# Changing a minibinder against a Sulfolobaceae nucleotide pyrophosphatase

Target, a nucleotide pyrophosphatase from Sulfolobaceae: MKPLLLGIDGLSYTSFMKCNPRFLLTLFSTTFRGVVVNRKPQHPASSWLSVLEMTEIKDNKFIKVDETPKLLKDTNAVAINLPISNPTYGEVSIPYNDGVSAKDEIDKVVNSILEELEDRPVIADISALDRLLHNSQTNKCELYKEIDDAVKKILHKADEFILFSPYGEPKSDQLCDHEDYGVYISTVPRPNEHDVVKLPEIGLLFKRVVTQS

Starting binder: MSPREIVDAIAALAREVFGGRTEAVLEQAQRAEDLDEEAIEEILEGFDDLESEEIRILARFARRYLRRRPGRR

All structures and binding effects described here were predicted by computation, and none was measured.

## Y65A+R68E

With Y65A+R68E, the binder was predicted to hold the target less firmly, so the starting sequence remained the working design. In the binder's third helix, Tyr65 had rested on target Thr30, Thr31 and Phe32, which alanine hardly reached. Binder Arg68 had formed a salt bridge with target Glu160 and a hydrogen bond to the Thr187 backbone, and glutamate made neither. Either change could have been responsible.

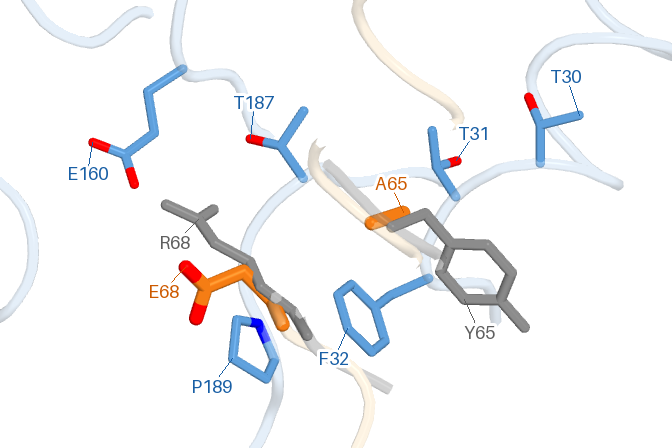
Y65A+R68E is shown with old side chains in gray, new ones in orange and target residues, including Phe32, Glu160 and Thr187, in blue. In every panel, a dashed line is a polar contact in that particular model; the text goes by what most predictions agree on, which may be fewer bonds.

## L13Y+R21F

The L13Y+R21F mutant was a stronger predicted binder and became the working design. Both changes lay in the first helix. Binder Tyr13 kept leucine's contacts with target Met17 and Leu25, gave up Phe16 and added a hydrogen bond to the Met17 backbone. Binder Arg21 had lacked a lasting partner, whereas Phe21 lay against target Thr26 and Thr30. The new bond, the added packing or both may have helped.

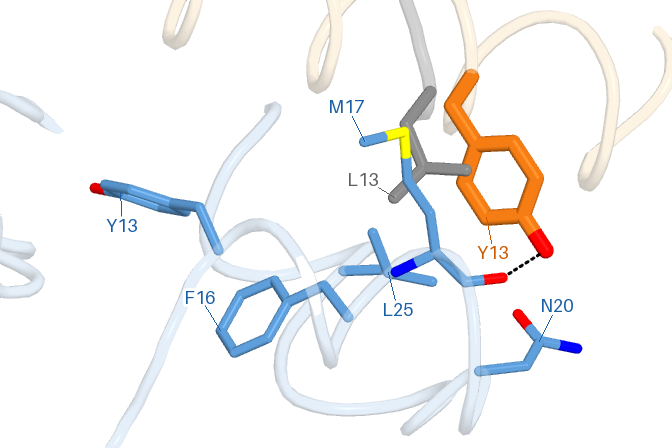
L13Y is shown with target Phe16, Met17, Asn20 and Leu25.

## A11M+R68W

The A11M+R68W mutant was expected to bind less avidly than the working design and was dropped. In the first helix, binder Ala11 had only grazed target Phe28 and Arg33, while methionine packed against both and Ser29. Binder Trp68 touched target Phe32 and Pro189 but lost arginine's bonds to Glu160 and the Thr187 backbone. R68E had removed the same bonds, suggesting that they mattered, although neither replacement was tested alone.

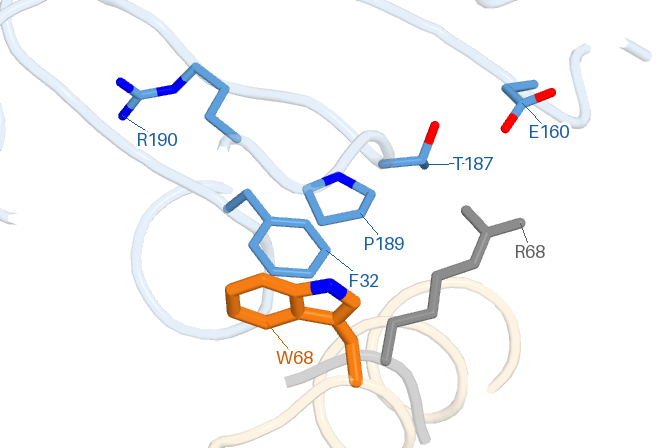
R68W is shown with target Phe32, Glu160, Thr187 and Pro189.

## E53L

Against the working design, E53L gave weaker computed binding and was set aside. Binder Glu53, in the third helix, had hydrogen-bonded to target His156, which leucine could only lean against. The binder also shifted, and its Pro3 and Arg4 lost interactions with target Val35, Val196 and Asp195. The hydrogen bond may therefore have helped to position the whole binder.

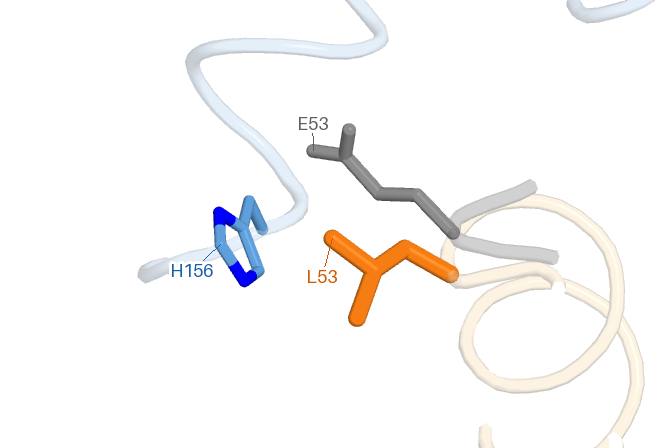
E53L is shown with target His156.

## A11D

Upon the A11D change, the complex was predicted to form more readily, and this mutant became the working design. Where alanine had scarcely met the target, binder Asp11 packed against target Phe28 and formed a salt bridge with Arg33. Placing a negative charge beside that arginine probably explained the gain. Elsewhere, target Arg22 switched its salt bridge from binder Asp49 to Glu54.

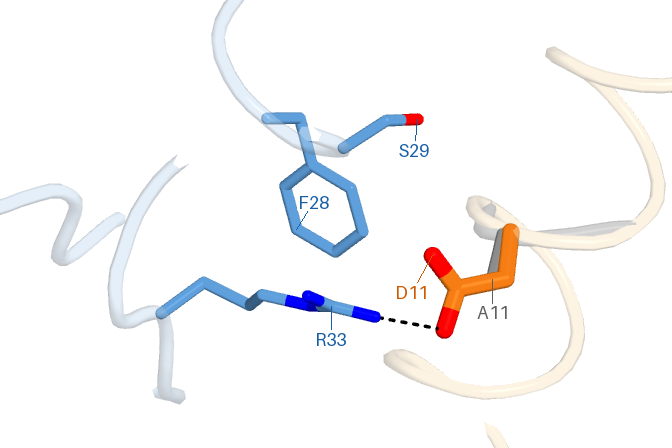
A11D is shown with target Phe28, Ser29 and Arg33.

## E54D

With E54D, the modelled binder held the target less firmly, so Glu54 stayed. This third-helix glutamate had paired with target Arg22. Aspartate, one methylene shorter, instead paired with target Lys152 and touched Phe23, while binder Asp49 and Arg60 lost hydrogen bonds to the target. Since the charge was unchanged, side-chain reach seemed to matter.

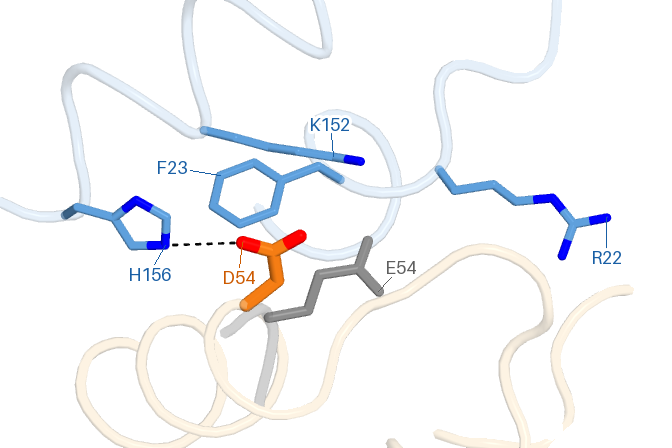
E54D is shown with target Arg22, Phe23, Lys152 and His156.

## Y65F

The Y65F mutant was no different from the working design in predicted binding and was not kept. Binder Phe65 covered target Thr30, Thr31 and Phe32 just as tyrosine had. The ring apparently supplied the packing, with no need for the hydroxyl.

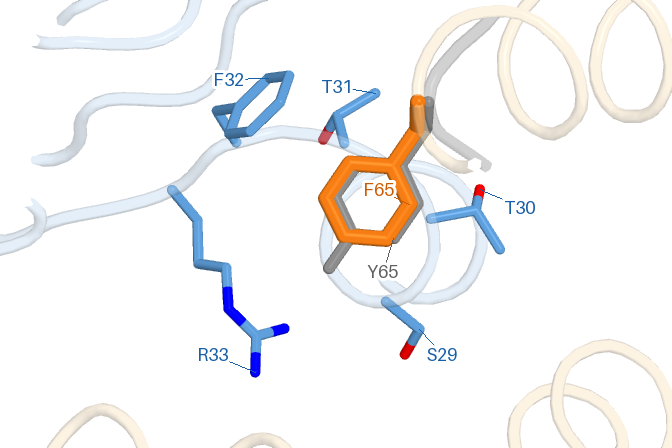
Y65F is shown with target Thr30, Thr31 and Phe32.

## F18Y+A39F

The F18Y+A39F mutant was expected to bind about as well as the working design, which was retained. At binder position 18, in the first helix, either ring lay against target Arg22 and Leu25. Position 39, in the second helix, made no persistent target contact before or after.

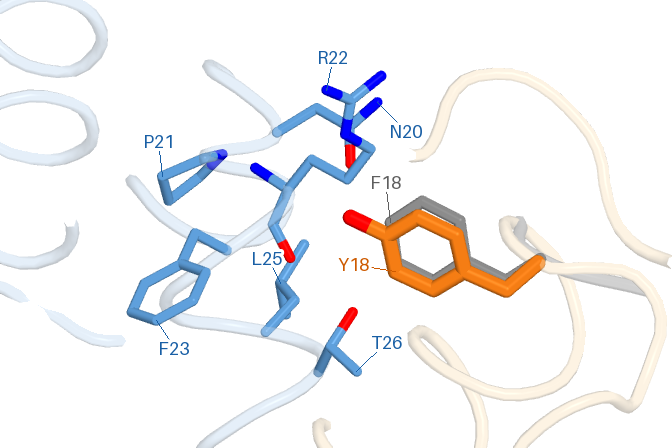
F18Y is shown with target Asn20, Arg22, Leu25 and Thr26.

## R64Q

Compared with the working design, R64Q was equivalent in computed binding and was not adopted. In the third helix, binder Arg64 had formed salt bridges with target Asp159 and Glu160. Glutamine instead hydrogen-bonded to Glu160, while binder Arg60 paired with Asp159, perhaps compensating. Binder Glu54 also lost its bridge to target Arg22 without evident cost.

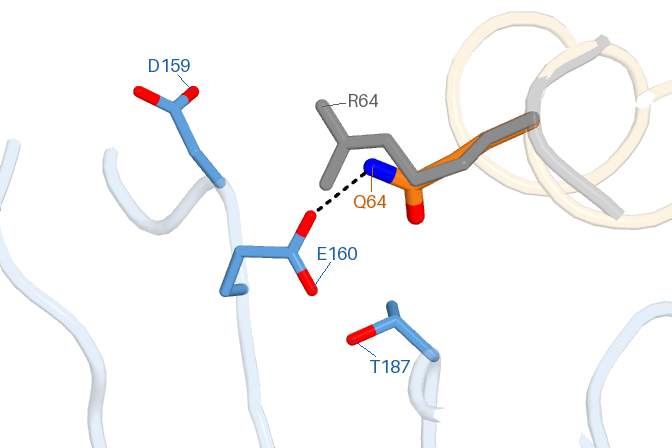
R64Q is shown with target Asp159, Glu160 and Thr187.

## V7I+T22L

Upon V7I+T22L, the modelled complex formed more readily, and both first-helix changes were carried forward. Binder Val7 had contacted target Phe28, whereas the larger isoleucine also reached Arg33, Gly34, Val35 and Asp195. Binder Leu22 settled against target Thr26 and Ser29, which threonine had only brushed. Fuller packing was a plausible cause, but neither change could be credited separately.

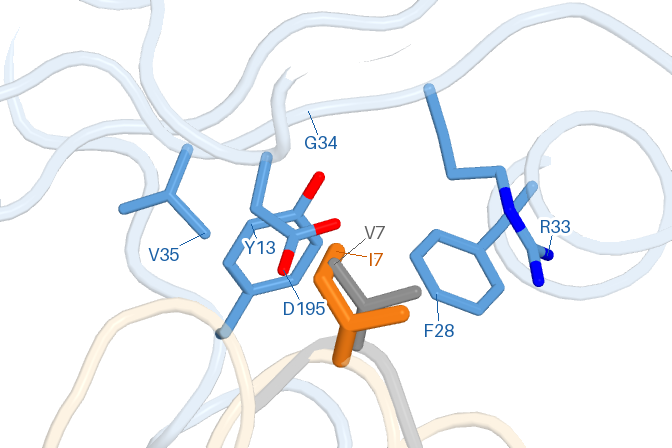
V7I is shown with target Phe28, Arg33, Gly34, Val35 and Asp195.

## L50E

With L50E, the binder was predicted to hold the target more firmly, giving a new working design. In the third helix, binder Leu50 had made only glancing contact with target Arg22. Glutamate formed salt bridges with target Lys145 and Lys152, which presumably outweighed repulsion from nearby Asp149. Binder Asp11 and Tyr13 also gained hydrogen bonds, although some first-helix packing was lost.

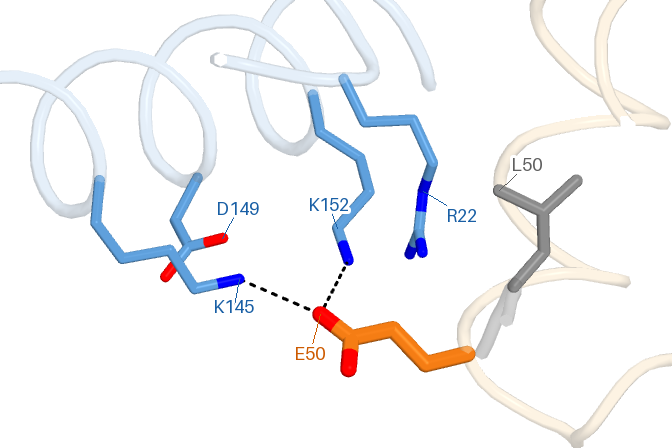
L50E is shown, with the old binder laid onto the new pose, beside target Arg22, Lys145, Asp149 and Lys152.

## E54F+P70A

The E54F+P70A mutant was a far weaker predicted binder than the working design and was discarded. Binder Glu54 had by then bridged both target Arg22 and Lys152. Phenylalanine preserved the packing against target Phe23 and Lys152 but could form no salt bridge. In the binder's tail, Ala70 lost proline's contact with target Glu193, which binder Arg72 took up. The missing charge was a likely cause, though P70A may have contributed.

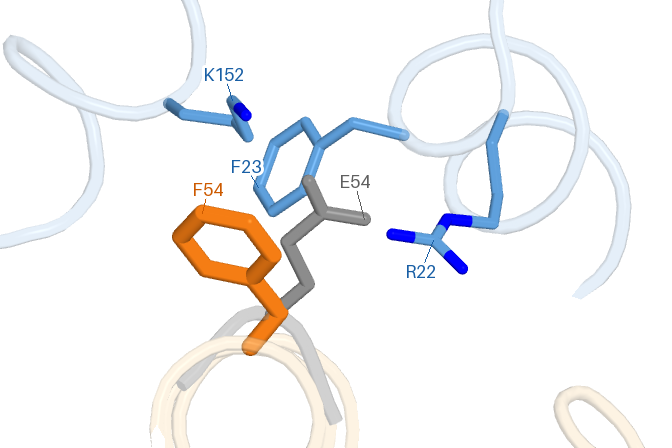
E54F is shown with target Arg22, Phe23 and Lys152.

## Y13W+F61I

The Y13W+F61I mutant was expected to bind about as avidly as the working design and did not replace it. Binder Trp13 preserved tyrosine's hydrogen bonds to target Asn20 and the Met17 backbone. In the third helix, Ile61 kept phenylalanine's contacts with target Leu155 and Phe161 and exchanged Thr187 for Leu27. Each seemed to fill the old role, although opposing effects could have cancelled.

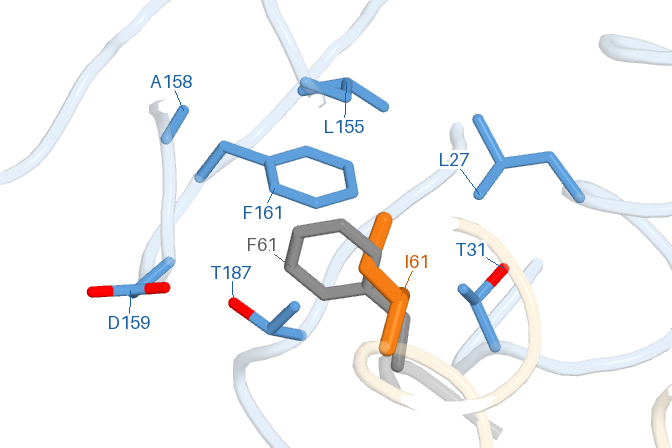
F61I is shown with target Leu27, Leu155, Phe161 and Thr187.

## R64H

Set against the working design, R64H was equivalent in predicted binding, and arginine stayed. Binder His64 made no stable target contact, giving up the salt bridges to target Asp159 and Glu160. As with R64Q, binder Arg60 paired with Asp159, which may have cushioned the loss.

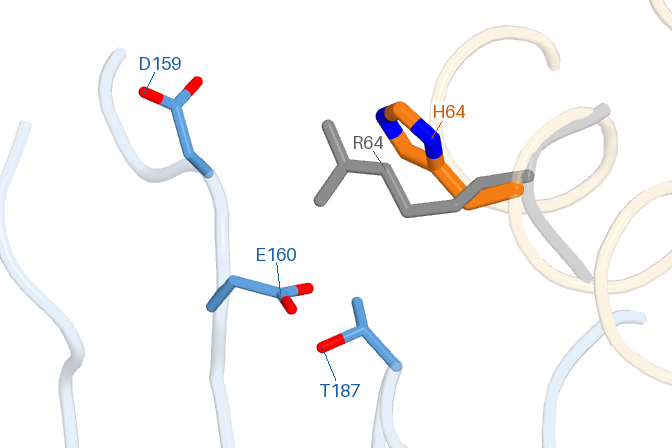
R64H is shown with target Asp159, Glu160 and Thr187.

## R4Y

Upon R4Y, the complex was computed to form as readily as before, and the change was not kept. Near the start of the first helix, binder Tyr4 still touched target Asp195 but lacked arginine's salt bridge to it. That bridge apparently offered little net advantage.

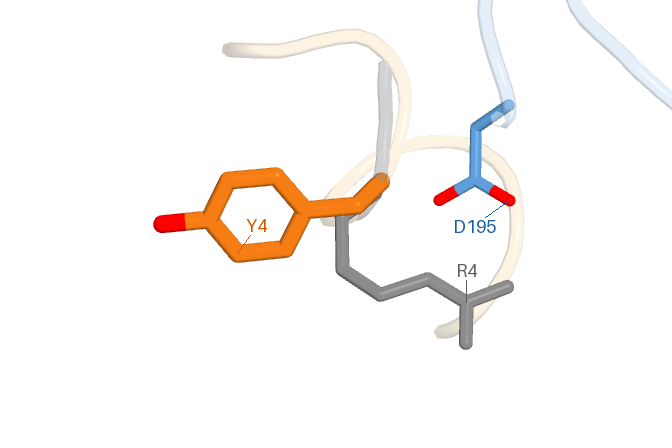
R4Y is shown with target Asp195.

## The resulting design and what the target favors

The best design carried V7I+A11D+L13Y+R21F+T22L+L50E. It was predicted to bind far better than the start, and its interface was modelled with confidence.

Final binder: MSPREIIDAIDAYAREVFGGFLEAVLEQAQRAEDLDEEAIEEILEGFDDEESEEIRILARFARRYLRRRPGRR

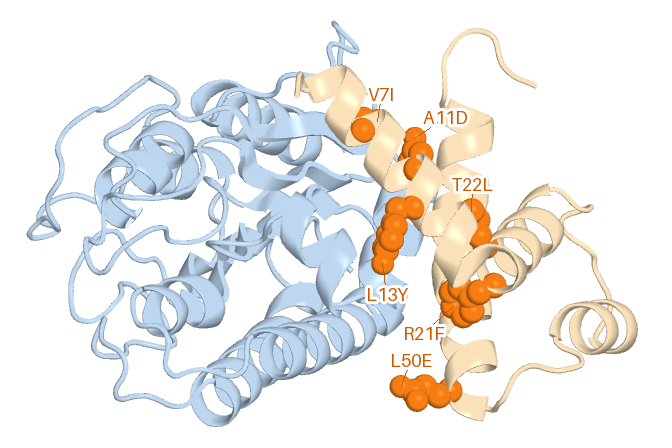
The final complex is shown with the target in pale blue, the binder in pale orange and side chains differing from the start as orange spheres.

The predictions favored an interface carried by the binder's first and third helices. The first combined nonpolar packing, from Ile6, Ile7, Ile10 and Phe18, with an aspartate at position 11 facing target Arg33. An aromatic hydrogen-bond donor at 13 with Phe21, and Ile7 with Leu22, were favored as pairs.

On the third helix, the predictions favored glutamates at 50, 53 and 54, facing target Lys145, Lys152, His156 and Arg22. The best designs also kept a hydrophobic residue at binder position 61, an aromatic ring at 65 and arginine at 68. Binder positions 4 and 64 tolerated losing their salt bridges.

The changes to avoid, by these predictions, were shortening binder Glu54 or making Glu53 nonpolar and, on the less certain evidence of paired changes, making Glu54 nonpolar, removing the ring at 65 or replacing Arg68.